The target is the putative nickel-responsive regulator from Alphaproteobacteria.

Target sequence: MQRVTITLDDDLMAEIDAFMSARGYGNRSEAIRDLVRAGFGELGTGGDDDRPCVAALVYVFDHERRDLARRLTNAHHDHHDLSLATTHVHLDAETCMEVALLRGAVGEVRHFADHVMAERGVRHGRLVTVPADDAGGTETGQPRHDHSHSD

Starting minibinder sequence: GLPPPPRDGILIINRFNIRGLYIDIYIYIYRREGVRIYAFADGRLLRLAELIAEHIADIFREEFRTPVAPVVVRERRR

Folding the sequences together gives this model.
Amino acid sequence: MQRVTITLDDDLMAEIDAFMSARGYGNRSEAIRDLVRAGFGELGTGGDDDRPCVAALVYVFDHERRDLARRLTNAHHDHHDLSLATTHVHLDAETCMEVALLRGAVGEVRHFADHVMAERGVRHGRLVTVPADDAGGTETGQPRHDHSHSD
Amino acid sequence: GLPPPPRDGILIINRFNIRGLYIDIYIYIYRREGVRIYAFADGRLLRLAELIAEHIADIFREEFRTPVAPVVVRERRR
């Protein structure tokens, strides 16, 4: 086990403390390790990125901003092979929440989601993923032997 | 069961179809009491439905500062 000392600004420490309180961490080092591991997962740590998943990308935006609506439409069009379904929820006269259901390799789904969430005017973006074999409603895993593919 | 549509509020209904499997999300927005969210999903979509509904709840709590009752998630029955 290696020990490190890091300096974090007060705002980031406040966010970490809020996370610890919300999740019930009693040990700051444990919370930070888990956050770092989650960060490596988001950045794509190799083997995970090739696994198939079903995902939901949920975000909020002001639908009166026509340039944003067009850019979001173009992003979805450019990644249409990932899209299963998209719906808009009108939260009020100005505000829309979009739920986009996606299917594909984890790395591709994350890359698309990161693109959308980085758009100026998108708020509260979150990508949630589940393995595709869990999300299909099927209990039949395919055998790994050579009648389907070779190992 | 679902509560009746709110007399003083808004009911938002969303259905997602994933290769013949469904997630239904009902958002009851009450003028004074806050928000209630119900999600119904076919079998293996239950985890996905729960994650979606909980994030929607977080949006209402954080963006709109509205109390949200614990999300109700159940397996869809026909």

All structures and binding effects here are computed, not measured, and may be mistaken.

If the binder mutant H55Y is tested, it is expected to come out behind the starting design. H55, in the binder's helix, rests against target V58 and R126 and hydrogen-bonds to the backbone of target H124. The tyrosine mutant cannot be placed reliably, so its contacts are unknown. A longer ring may exceed the available room, and it is unlikely to reproduce histidine's hydrogen-bond geometry.

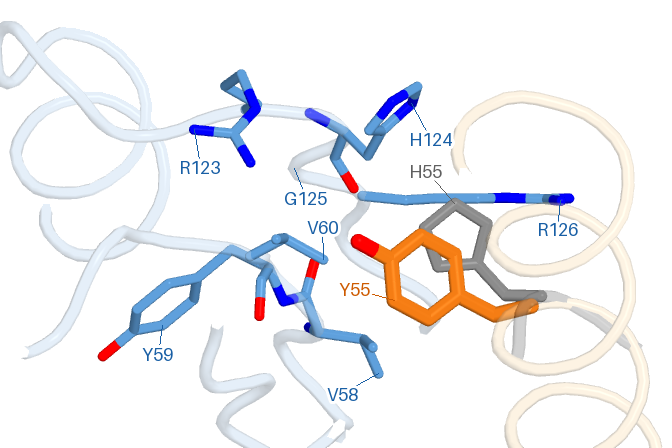
H55Y laid onto the earlier design's pose near target V58, H124 and R126, with the old side chain gray, the new one orange and target residues blue. In every panel, a dashed line is a polar contact in that particular model; the discussion ignores those that don't recur across predictions.

In the F64W mutant, the binder's predicted hold on the target is weaker than in the starting design. F64, near the end of the helix, lies against target L91 and T95. No dependable pose emerges with tryptophan. Both residues are aromatic, but the broader indole may fit poorly on a patch that accommodates a phenyl ring.

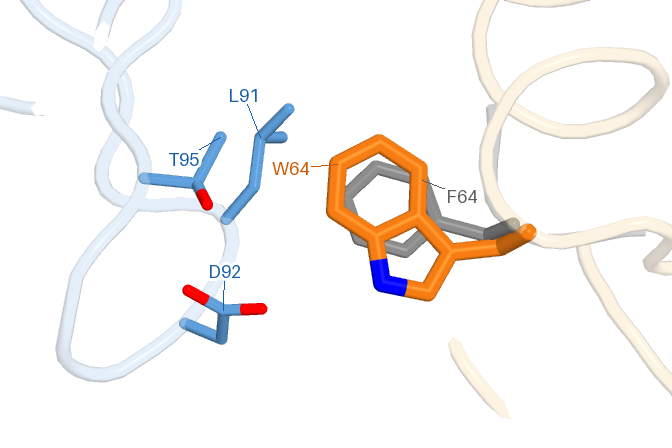
F64W laid onto the earlier design's pose, beside target L91, D92 and T95.

Computed against the starting design, H55W is negative for binding. The substitution removes the histidine that meets target V58, R126 and the H124 backbone, and the mutant's binding geometry is uncertain. With tyrosine and tryptophan both unfavorable, excess bulk is a plausible shared cause, although loss of the hydrogen bond could also contribute.

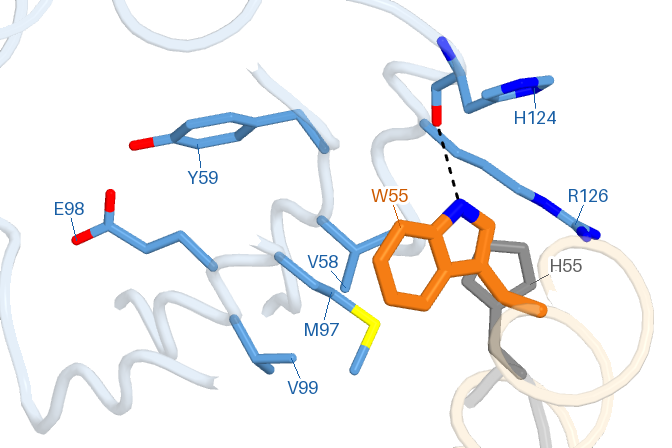
H55W with nearby target residues, including V58, M97, H124 and R126.

N17Y, set against the starting design, is predicted to bind more weakly. N17 belongs to the binder's first strand and has no persistent contact with the target, while the mutant has no trustworthy pose. The contacts do not explain this result.

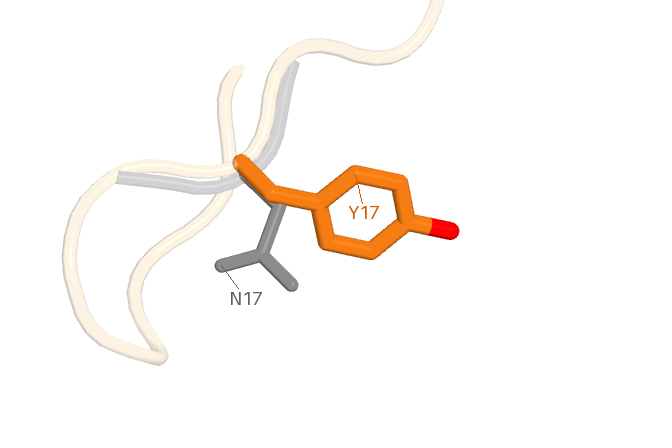
N17Y laid onto the earlier design's pose, with no target residue close enough to be drawn.

For I52L, predicted binding to the target is lower than for the starting design. I52 projects from the helix onto target A56, but where the leucine would sit is unresolved. The two side chains are alike in size and hydrophobicity and differ in where they branch, which suggests that shape matters at this position.

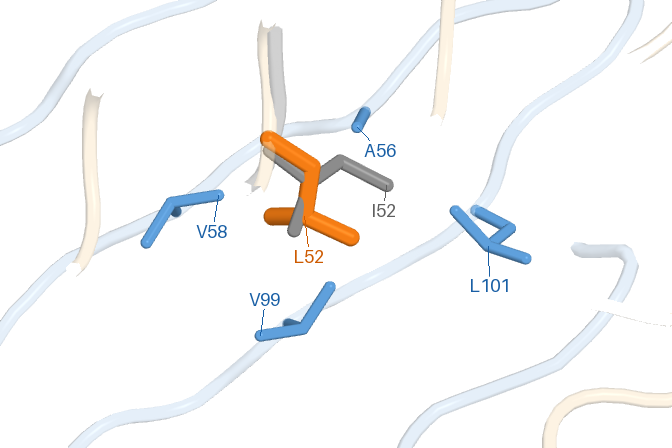
I52L laid onto the earlier design's pose, among target A56, V58, V99 and L101.

If E63Y is tested, it is expected to trail the starting design, which remains the best design so far. On the helix, E63 forms a salt bridge with target R123 and both touches and hydrogen-bonds to target H124. The mutant is not positioned with any certainty. Tyrosine lacks the charge for the salt bridge and apparently supplies too little in exchange.

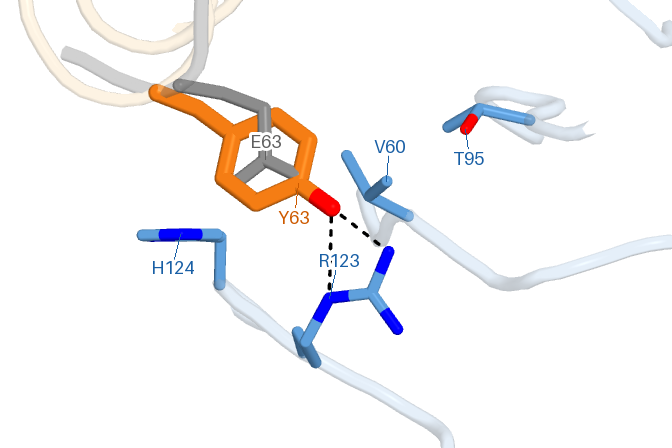
E63Y beside target V60, T95, R123 and H124.

In the I10R mutant, the binder's modelled hold on the target is far stronger. I10, in the first strand, makes no lasting target contact, whereas R10 hydrogen-bonds to the backbone of target H90 and L91. Arginine carries several hydrogen-bond donors at the end of a long chain, well suited to reaching backbone carbonyls, and it probably anchors this part of the strand. On the helix, binder H55 and E62 also gain packing against target H124, and E62 adds a hydrogen bond to it. I10R is carried forward in the best design so far.

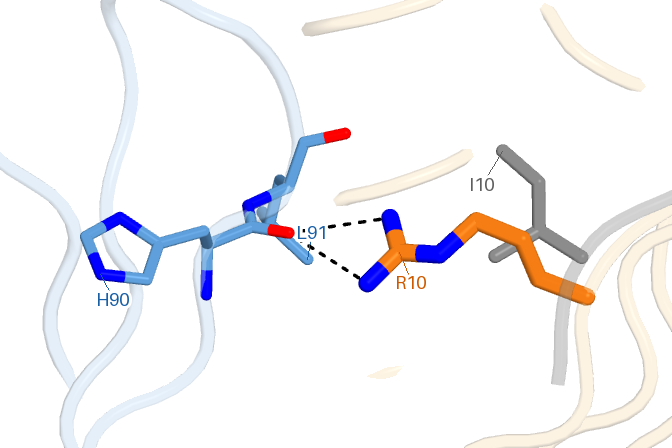
I10R beside target H90 and L91.

Computed against the I10R design, H55A is positive for binding. Alanine keeps contact with target V58 and R126 but gives up histidine's packing and backbone hydrogen bond at target H124. Elsewhere, binder D58 gains a salt bridge with target R126, and binder R19 and R47 meet target T138 and V130, respectively. Binder F16, I18 and I59 lose their respective contacts with target A85, V54 and H124. A methyl group may let the helix settle more comfortably than a ring does, consistent with the results for tyrosine and tryptophan. The best design so far now carries I10R and H55A.

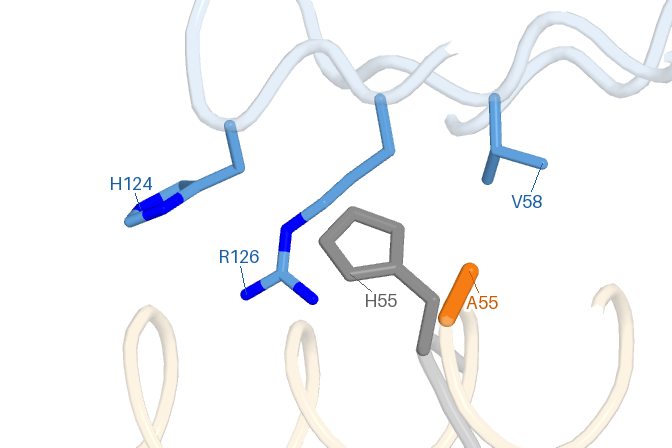
H55A with target V58, H124 and R126.

I59Y, compared with the best design so far, is predicted to bind far more weakly. I59 extends from the helix onto target V60 and M97, a good hydrophobic match. The mutant yields no reliable arrangement of the complex. A rigid ring with a polar tip may be too large for this nonpolar site.

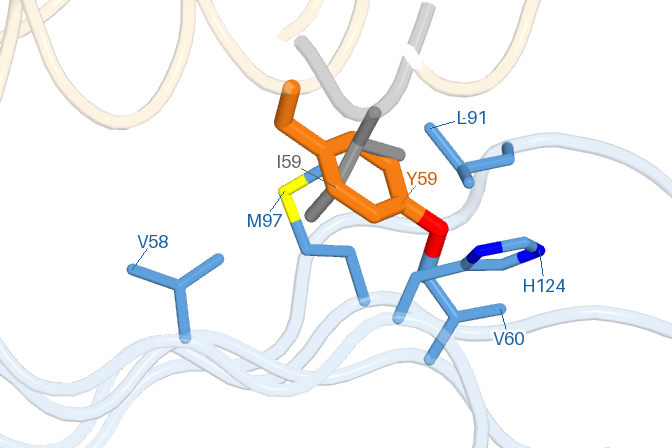
I59Y among target V58, V60, L91, M97 and H124.

For E62Q, predicted binding to the target is about steady. E62, on the helix, hydrogen-bonds to target H124 and forms a salt bridge with target R126. Glutamine preserves the hydrogen bond but loses the salt bridge, and binder A55 also loses touch with R126. The charge appears dispensable, perhaps because binder D58 pairs with the same arginine. The best design so far keeps E62.

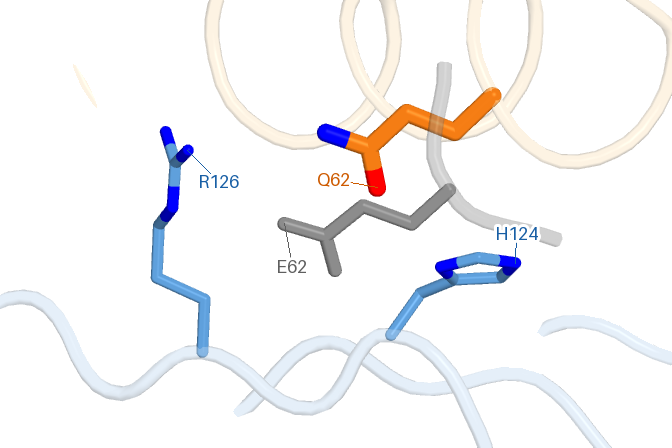
E62Q beside target H124 and R126.

If A55W is tested, it is expected to fall far behind the best design so far. Tryptophan meets target V58 and R126, just as alanine does, so its bulk brings no new partner. Meanwhile binder R19 parts from target T138 and binder R47 from target V130, undoing contacts that arrived with alanine. The likely reading is that a large residue here shifts the helix and disturbs distant parts of the interface.

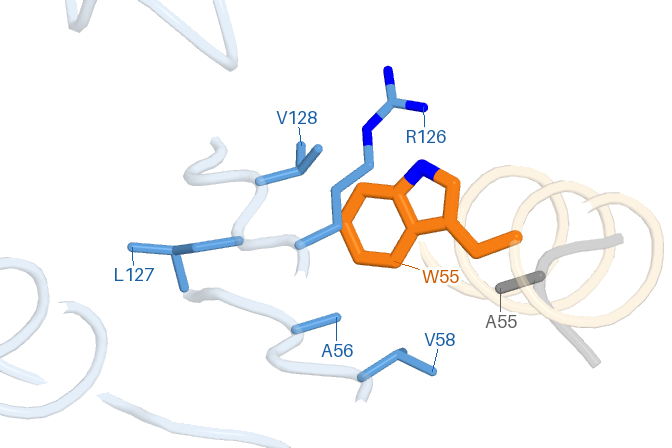
A55W with nearby target residues, including V58, R126 and V128.

In the L51V mutant, the binder's computed hold on the target is far weaker. Both leucine and valine at this helix position touch target V128, but the surrounding packing changes. Binder I52 moves from target A56 to L101, binder L48 and I56 pick up target V54 and V99, respectively, and binder R19 leaves target T138. Valine is shorter, β-branched and less favorable in a helix, so it may seat the helix differently. The new contacts evidently do not compensate.

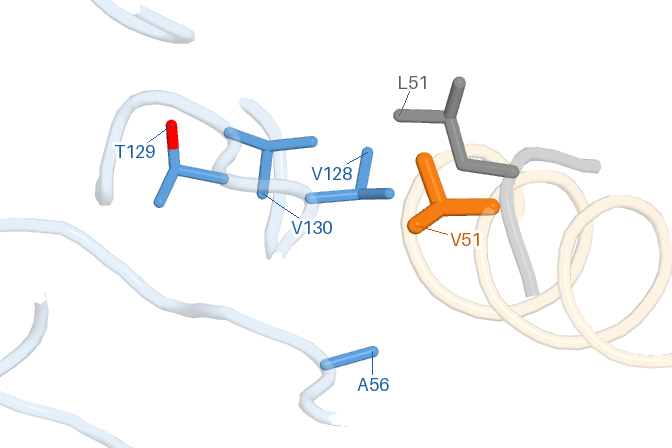
L51V near target A56, V128, T129 and V130.

Computed against the best design so far, L51A is negative for binding. Alanine still touches target V128, and binder L48 gains a contact with target A55. A methyl group presumably buries less of V128 than leucine does. The penalty is smaller than with valine, possibly because alanine suits a helix and has no β-branch to accommodate. L51 stays.

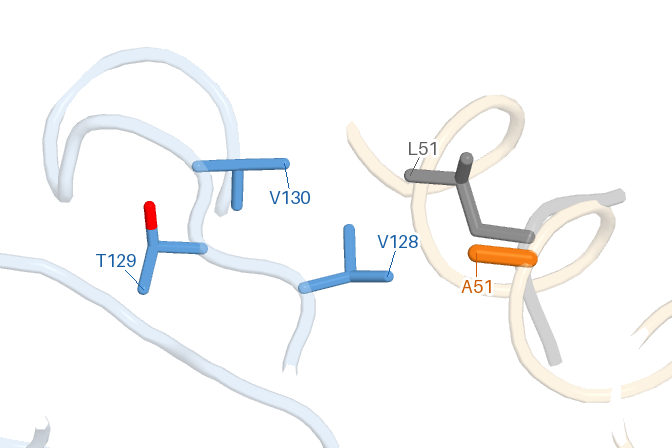
L51A near target V128, T129 and V130.

I59W, set against the best design so far, gives far weaker predicted binding. Isoleucine's fit against target V60 and M97 gives way to a complex whose geometry is uncertain. As with tyrosine, the ring probably demands more space than exists between the helix and the target's strands.

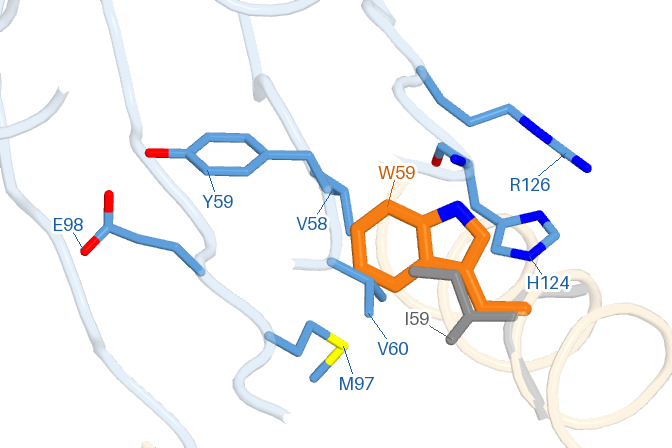
I59W laid onto the earlier design's pose, near target V58, V60, M97 and H124.

For N14L, predicted binding to the target is higher. N14, in the first strand, only grazes target T87 and V89 in the best design so far. Leucine brushes the same residues and also target V99. Contacts between binder R19 and target T138 and between binder F60 and target L91 are lost. Such light packing does not fully explain the gain, but replacing an amide beside a largely nonpolar surface may reduce the cost of shedding water. N14L joins I10R and H55A in the best design so far.

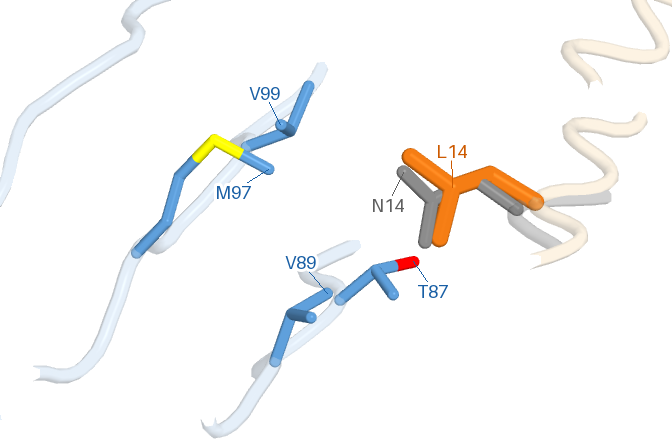
N14L with target T87, V89, M97 and V99.

If E63F is tested, it is expected to come out roughly level with the best design so far. Glutamate's salt bridge to target R123 and hydrogen bond to target H124 disappear, while phenylalanine lies against target V60, T95, R123 and H124. Broader packing seems to offset the lost polar bonds. Loss of charge alone is therefore unlikely to explain E63Y, whose hydroxyl may be the difficulty, although that mutant comes from an earlier design. E63 is retained.

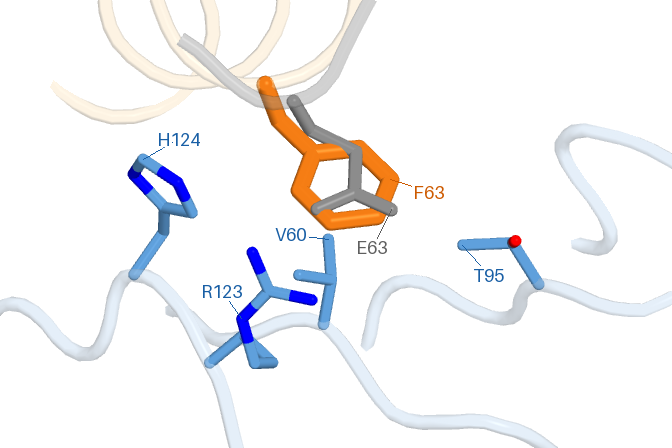
E63F among target V60, T95, R123 and H124.

In the I59F mutant, the binder's predicted hold on the target is far weaker. Phenylalanine keeps the contact with target V60 and reaches target L91 and H124, but it loses target M97, and binder F64 lifts off target T95. The ring seems unable to occupy isoleucine's place. Since phenylalanine has no polar group, size and shape offer the simplest explanation for all the aromatic substitutions at this helix position.

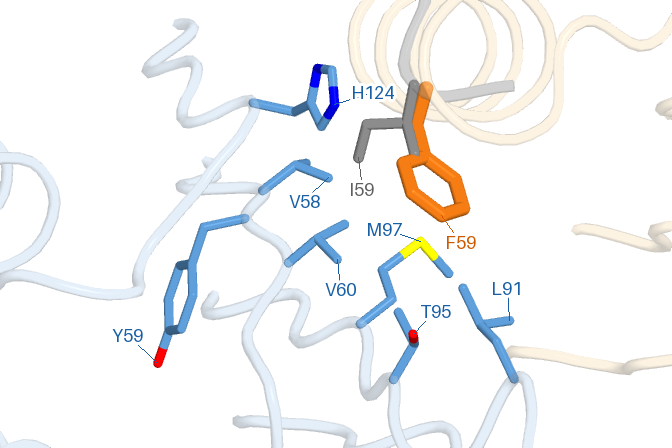
I59F with nearby target residues, including V60, L91, T95, M97 and H124.

The best design overall carries I10R, N14L and H55A. It is predicted to bind far better than the starting design, and its interface is modelled with confidence.

Final sequence: GLPPPPRDGRLIILRFNIRGLYIDIYIYIYRREGVRIYAFADGRLLRLAELIAEAIADIFREEFRTPVAPVVVRERRR

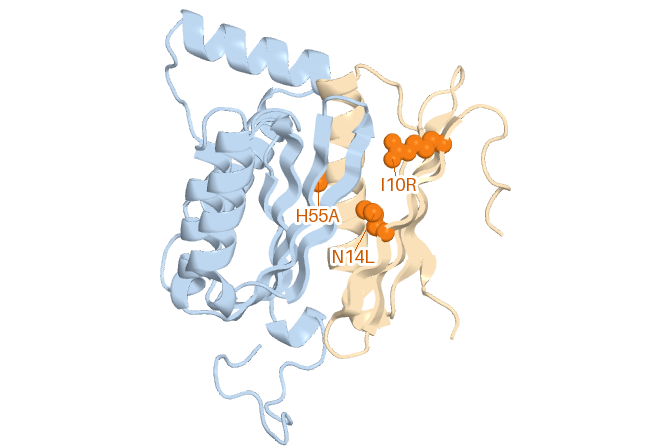
The whole final complex, with the target pale blue, the binder pale orange and the side chains of binder R10, L14 and A55 as orange spheres.

Against this target, the predictions favor a binder that covers the nonpolar faces of the target's strands with closely fitting side chains and adds polar bonds around them. On the binder's first strand, the largest predicted gain comes from arginine at position 10, which reaches the backbone of target H90 and L91. Binder I12, F16 and I18 supply hydrophobic packing across target T87, V89, V99 and L101, and leucine is preferred to asparagine at position 14.

Along the helix, the predictions favor leucine at 51 against target V128, isoleucine at 52 against target A56, a small residue at 55 against target V58 and R126, isoleucine at 59 against target V60 and M97, and phenylalanine at 64 against target L91 and T95. Binder D58, E62 and E63 engage target R126, H124 and R123. This polar region is more tolerant, accepting glutamine at 62 or phenylalanine at 63 with little predicted change.

The substitutions to avoid, on these predictions, are above all large rings at binder positions 55 and 59 and valine at 51. Alanine at 51, leucine at 52, tyrosine at 17 or 63 and tryptophan at 64 are also disfavored in the designs where they are tried.